Client: The target is the type III secretion apparatus protein OrgA/MxiK from Betaproteobacteria, possibly a single domain of it: MKQLLSVLYAPADYIHPQRFKSLGSPQGTAQQQLLNSHLLAHFGLCSDLPTAATSVLMRTLVSNWRHLRTAATLLGCKLGRADFVRSGQLASLSLMQQRYLGLPIIAPQIALPDQGCVQTRAQALGASYLLLFVPQLPNALAQRLPLLFAPEQLNIAMPSGLEPNYTLLNFAIDYAKTNYS

The starting design is a 94-residue minibinder: MSLFELIEEMIEEVNKEIDEDQTIFLNAFLYHFVKYFYELMKKHPLSYEELRRKLKRFVEYLREFFKEHPSNSEDLYEAFREFIKEFLELLKEE

The predicted pose of the binder on its target:
Amino acid sequence: MKQLLSVLYAPADYIHPQRFKSLGSPQGTAQQQLLNSHLLAHFGLCSDLPTAATSVLMRTLVSNWRHLRTAATLLGCKLGRADFVRSGQLASLSLMQQRYLGLPIIAPQIALPDQGCVQTRAQALGASYLLLFVPQLPNALAQRLPLLFAPEQLNIAMPSGLEPNYTLLNFAIDYAKTNYS
Amino acid sequence: MSLFELIEEMIEEVNKEIDEDQTIFLNAFLYHFVKYFYELMKKHPLSYEELRRKLKRFVEYLREFFKEHPSNSEDLYEAFREFIKEFLELLKEE
């Protein structure tokens, strides 16, 4: 429950820097708290709390919210594996990313975006895939999940009718939680 | 002293009396108070002194809340939910 409140009321902890232009870092706890209030108002974020039991997906995302950017990059590596093989770029992935790619889980192959470094392209693909879970989320979380990423990272079209794979996500989160490089 | 500086000072005083686990509840209370404050100012603009009195009353309420609901209290989440309901009822009394 404390983790849910942090996602709902502390967006300054996770909002992507390109979504909020700050002239300086908050000085101390009070300024951070005021920044959180500003962000909630600025983005019109719903703060309704669920009173009943929540889905497994919701609990997984909330409990691992701080790891979701890293998990998205892992997802993107897996979804774009064919492109990394074609371009000879597998060796440029981190050890954690290469281990995740080695998992015997079938994933759809989706073209990587043409622009940016390997990590940026992977994260954009993974972030766009992660948003396929949004329809399963209560509105408060649906509003917040995109805020983890820059707006331009969310422009990659997913194949029509693609259902997001929870097993793929869950393993990406498990790998993101470890500090192996 | 600007309204922003007054609110910041208020929050700093409460933060001295609470721990890290209670801090997220203060974030929630602050947001709902700021939202209440903006709605009130739209209908009935208040003088600086009236605002200061309301902020002092709010801080006193927060101090009592956190004193009655220490960190690791089993009822802290339920007490928070009851407070939010009371706050929403205040917004409706207009």

How does it sit?

Consultant: Every structure and outcome here is a computed prediction, unconfirmed by experiment. The binder's first helix lies along target T29, A30, Q31, Q33 and L34. Its second helix spans target L5, Y9, Q33 and L40, with binder D21 forming a salt bridge to target K2. A loop and the fourth helix reach target L49. From here on, residues belong to the binder unless marked as the target's, and the parent is the best design so far.

Client: N15, in the first helix, rests against target T29 and hydrogen-bonds to target Q33. What does N15S do?

Consultant: It is strongly disfavored by the calculation, and the binder cannot be reliably placed. Serine is probably too short to keep the amide's hydrogen bond.

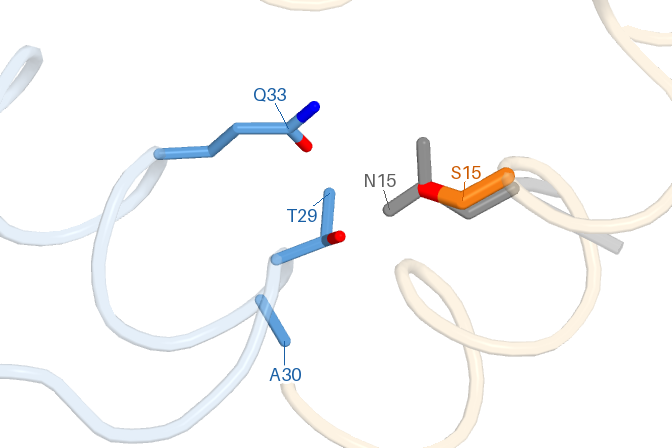
N15S near target T29, A30 and Q33, with the old side chain gray, the new one orange and target residues blue. Each close-up shows one of several predicted models, with close polar atoms joined by dashes; the text goes by what most predictions agree on, which may be fewer bonds.

Client: In the fourth helix, F80 contacts target L49, while R81 grazes target L49 and T51. What about F80M with R81K?

Consultant: The calculation is indifferent, so the parent stays. Neither new residue keeps a steady target contact, suggesting this corner contributes little at this stage.

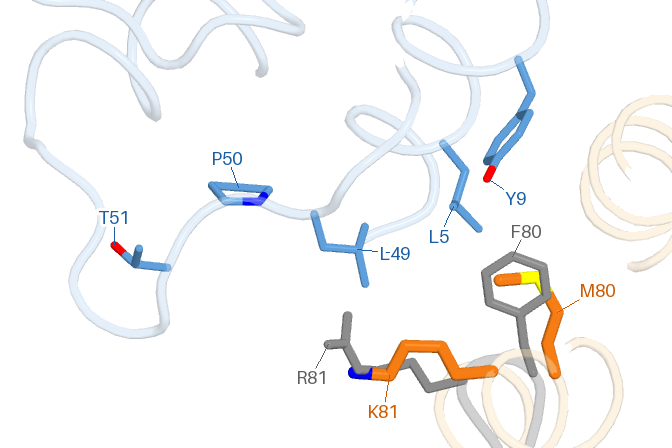
F80M and R81K near target L5, Y9, L49 and T51.

Client: E8, in the first helix, hydrogen-bonds to target Q31. How does E8S fare with N15S and R81V?

Consultant: The calculation strongly disfavors this variant and gives no dependable arrangement. N15S alone does the same, so the other mutations cannot be judged.

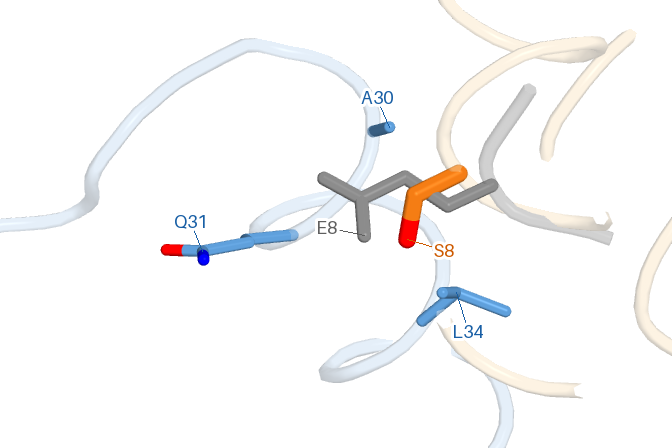
E8S near target A30, Q31 and L34.

Client: T23, in the second helix, brushes target T29 and Q33, and loop residue Y77 contacts target M1 and L49. What about T23K with Y77F?

Consultant: The pair is favored and becomes the parent. K23 lies against target T29, and F77 against target M1 and L5, though N27 loses its hydrogen bond to target Q33. Lysine's reach may help, as may a less polar ring among greasy side chains, but their effects are not separated.

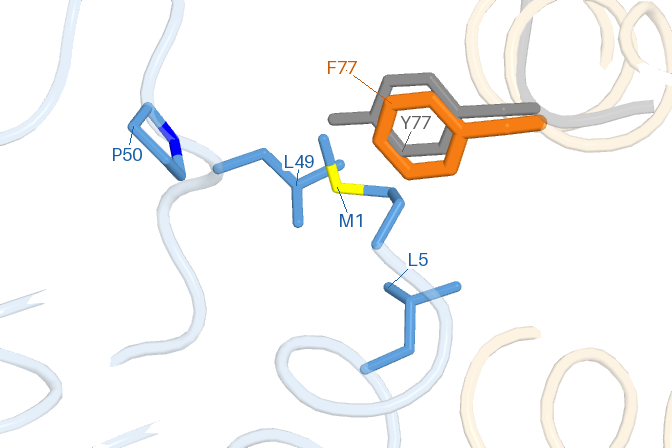
Y77F near target M1, L5 and L49.

Client: E12, in the first helix, touches target A30 and hydrogen-bonds to its backbone. And E12W?

Consultant: It is heavily disfavored. Tryptophan hardly reaches target A30, and the bond is gone. A carboxylate likely suits the exposed backbone amides where this target helix begins.

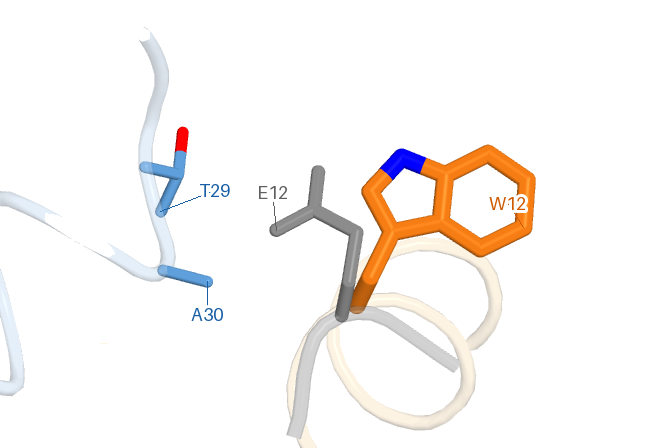
E12W near target T29 and A30.

Client: F77 sits against target M1 and L5. What happens with F77W?

Consultant: The calculation disfavors it. Tryptophan touches the same residues, so the contacts leave this unexplained; the larger ring may fit less comfortably.

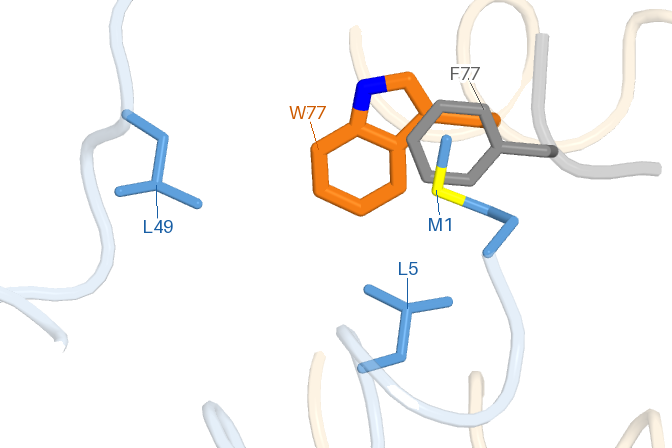
F77W near target M1, L5 and L49.

Client: K23 meets target T29, and Y31, in the second helix, meets target Y9 and L40. What of K23T with Y31F?

Consultant: This variant is disfavored. F31 keeps both partners, while T23 only skims target T29. Losing lysine's reach is a plausible cause, though the missing tyrosine hydroxyl could also matter.

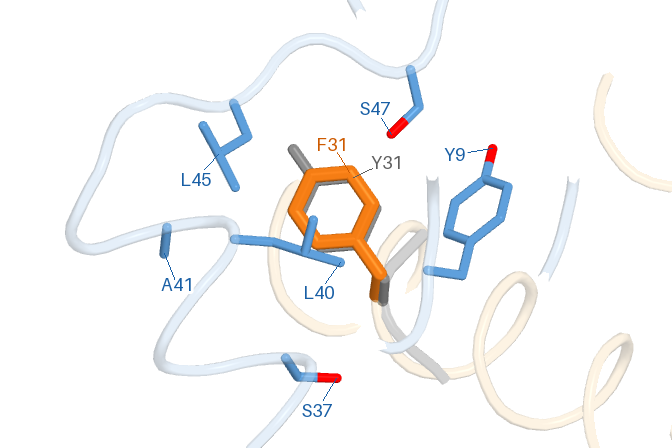
Y31F near target Y9, S37 and L40.

Client: I7, in the first helix, contacts target L34. Suppose I7F comes with K23E and F77Y?

Consultant: The calculation disfavors the combination. F7 still meets target L34, but E23 only brushes target T29, and Y77 loses target L5. This fits a preference for K23 and F77 without isolating either.

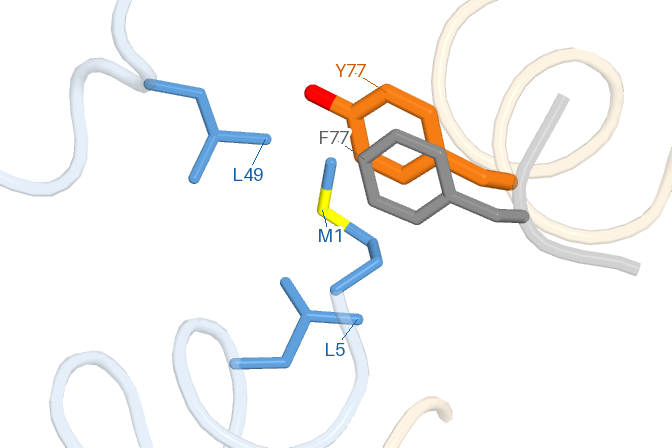
F77Y near target M1, L5 and L49.

Client: F4, in the first helix, also leans on target L34. What does F4Y do?

Consultant: It makes no appreciable difference, and the parent stays. Tyrosine keeps the contact, so the added hydroxyl seems tolerated.

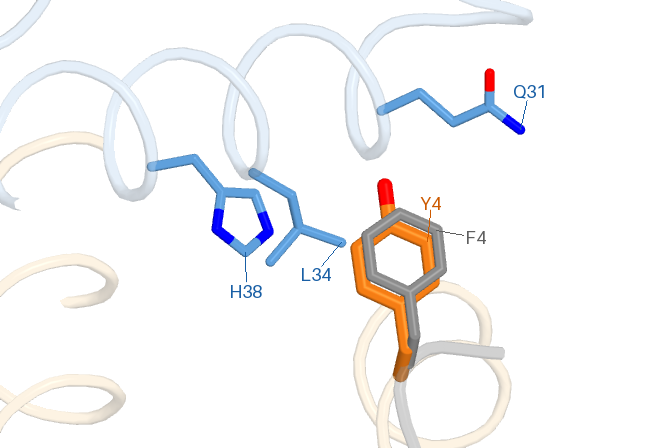
F4Y near target Q31, L34 and H38.

Client: R81 now grazes just target L49. How about R81D?

Consultant: It is favored by the calculation and carried forward. Aspartate also makes little contact, but F80 gains target L5 and L49, and F77 gains target K2. The benefit may be indirect, with a shorter, oppositely charged side chain letting nearby rings settle.

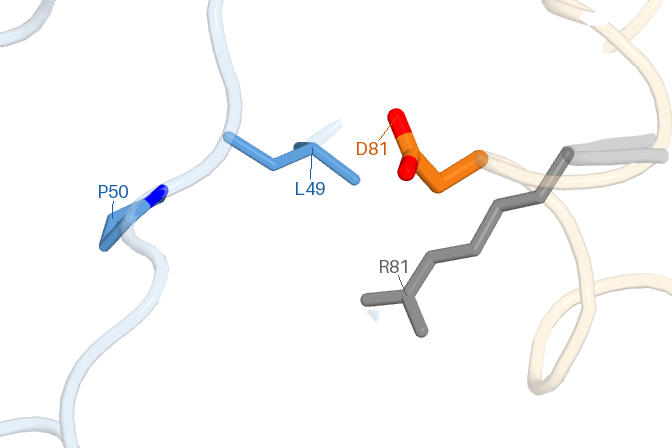
R81D near target L49 and P50.

Client: A28, in the second helix, sits against target Y9, while K54, in the third, has no steady target contact. What about A28G with K54Y?

Consultant: The pair is strongly disfavored. The binder shifts, G28 scarcely meets target Y9, and N15 and K23 both lose target T29. Y54 makes no steady contact either, so glycine is the likelier cause.

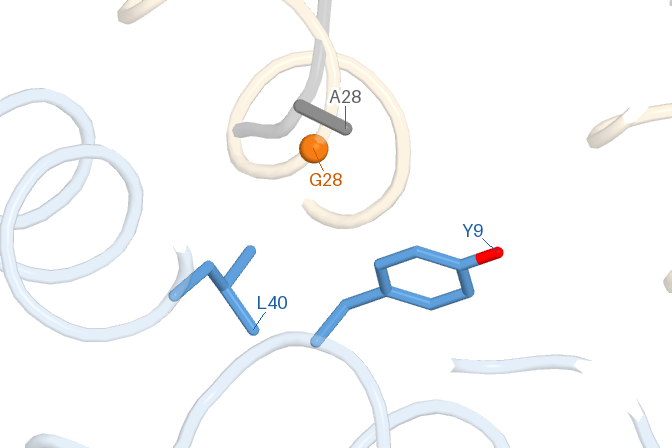
A28G near target Y9 and L40, with the old binder laid onto the new pose.

Client: E8 bonds to target Q31, N15 bonds to target Q33, and second-helix I24 contacts target K2 and L5. How do E8L, N15Q and I24A fare together?

Consultant: They are heavily disfavored, leaving no trustworthy placement. Given the serine result, position 15 may need asparagine's exact length, but either accompanying mutation could contribute.

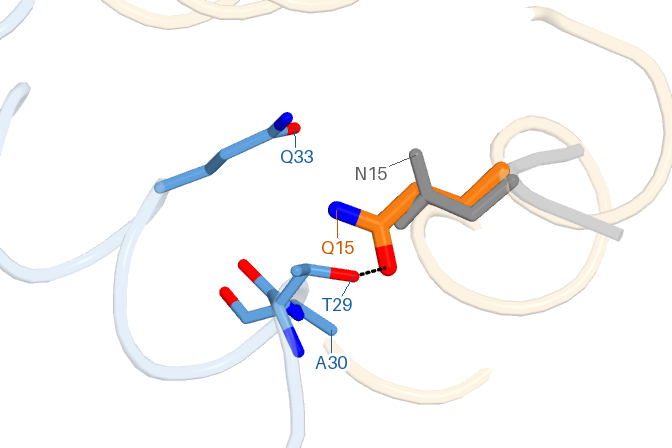
N15Q near target T29, A30 and Q33.

Client: L30, in the second helix, touches target Q33 and L34. And L30T?

Consultant: The calculation has no real preference, so leucine stays. Threonine keeps only target Q33, which L26 now also contacts, perhaps compensating.

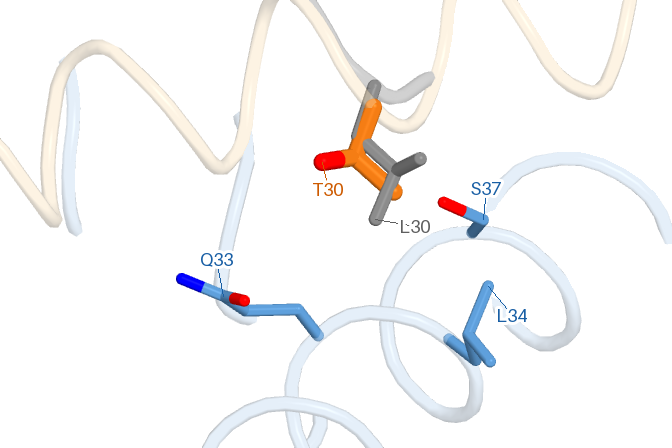
L30T near target Q33, L34 and S37.

Client: What about A28G alone, removing the methyl group that meets target Y9?

Consultant: It is strongly disfavored even without K54Y. Glycine hardly touches target Y9, N15 loses target T29, and I7 and L30 lose target L34. The methyl probably seats the helix against the ring, and glycine may also loosen the helix itself.

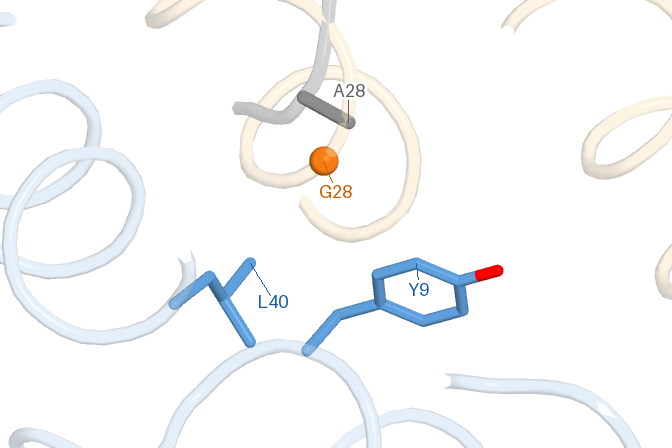
A28G alone near target Y9 and L40, with the old binder laid onto the new pose.

Client: E8 has its hydrogen bond to target Q31. What does E8A do?

Consultant: The result is about level, and the parent is unchanged. Alanine loses the bond and only skims target A30 and L34, while N15 and K23 trade contact with target T29 for bonds to the backbone of target G28. The glutamate's bond appears dispensable.

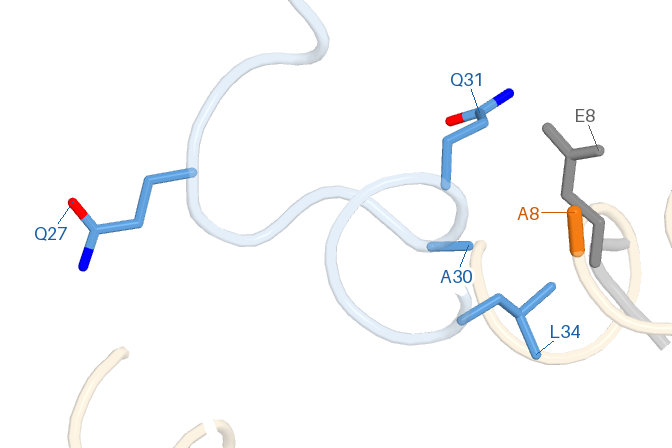
E8A near target A30, Q31 and L34.

Client: I11, in the first helix, contacts target A30, and V34, in the second, grazes target S37. What if E8A comes with I11L and V34I?

Consultant: The calculation favors this variant, making it the parent. L11 reaches both target A30 and L34, while A8 and I34 make only glancing contact. Leucine's wider nonpolar contact is a plausible reason, but no variant isolates it.

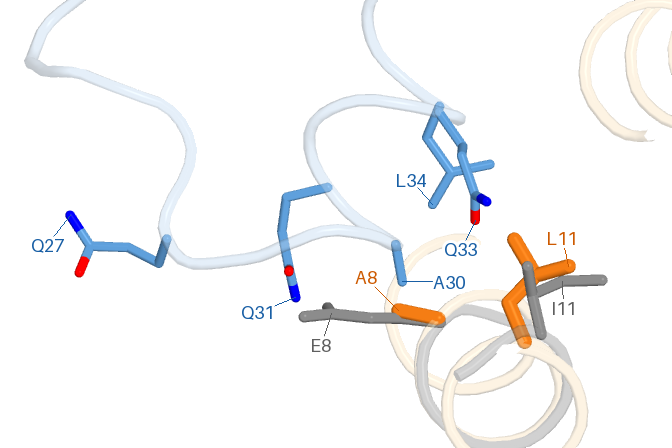
E8A and I11L near target A30, Q31 and L34.

Client: K23 touches target T29, I24 touches target L5, and F77 touches target M1, K2 and L5. What about K23R, I24A and F77W?

Consultant: Together they are strongly disfavored. R23 and A24 keep their partners, but W77 loses target K2, and F80 loses target L5 and Y9. Tryptophan, already disfavored alone, may displace the neighboring ring, and the other mutations may add to the cost.

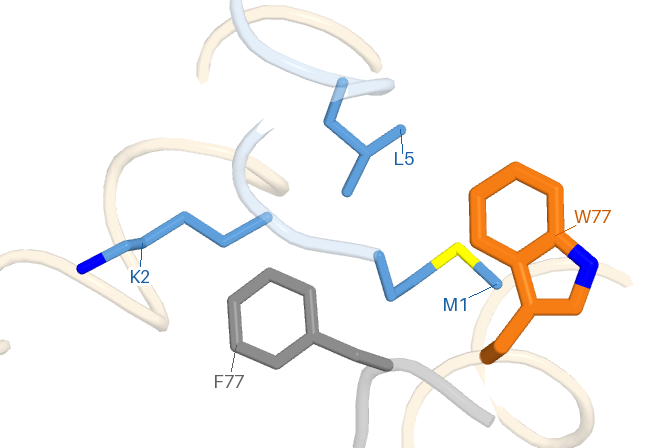
F77W near target M1, K2 and L5.

Client: L11 lies across target A30 and L34. How does L11E fare?

Consultant: The calculation heavily disfavors it and cannot place the binder with confidence. Burying a charge against these nonpolar side chains is probably costly.

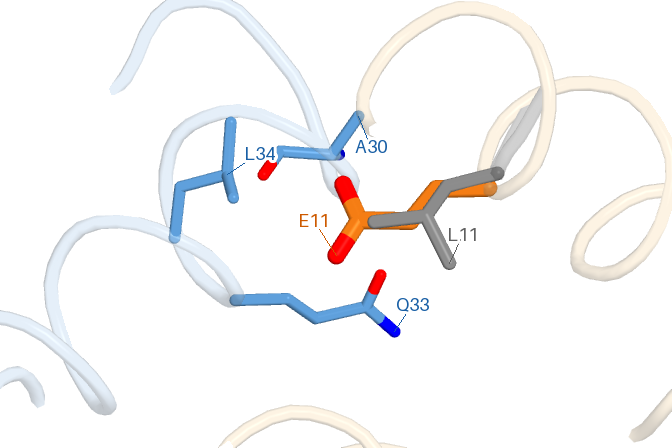
L11E near target A30, Q33 and L34.

Client: Which design comes out best overall?

Consultant: The one carrying E8A, I11L, T23K, V34I, Y77F and R81D. It is strongly favored over the start, and its interface is confidently predicted.

Its sequence is: MSLFELIAEMLEEVNKEIDEDQKIFLNAFLYHFIKYFYELMKKHPLSYEELRRKLKRFVEYLREFFKEHPSNSEDLFEAFDEFIKEFLELLKEE

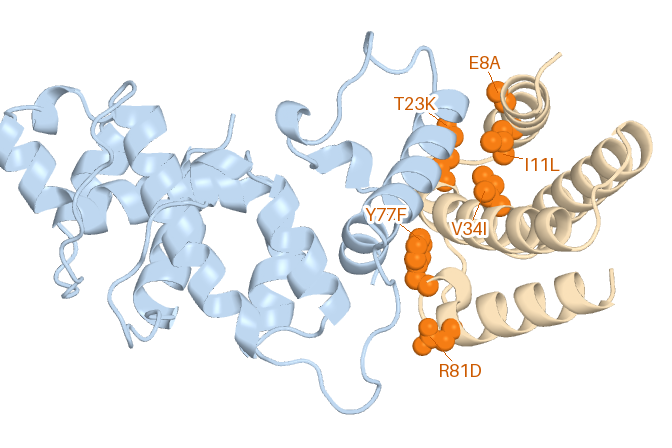
The final complex, with the target pale blue, the binder pale orange and side chains that differ from the start as orange spheres.

Client: What does this target want from a binder?

Consultant: The predictions favor covering two patches. At the target helix running from T29 through L34, they favor a nonpolar residue such as leucine at binder position 11, glutamate at 12 for the backbone of target A30, and asparagine at 15 for target Q33. Lysine at 23 appears to suit target T29, though it never changes alone.

At target M1, L5 and Y9, they favor alanine at 28 and phenylalanine at 77, with aspartate at 81 apparently helping F77 and F80 make contact. The best design also keeps D21 paired with target K2, I24 against target L5, and Y31 and H32 around target Y9, although none is tested singly.

Positions 4, 8 and 30 tolerate the single mutations tried. The predictions argue against serine at 15, glycine at 28, glutamate at 11, and tryptophan at either 12 or 77.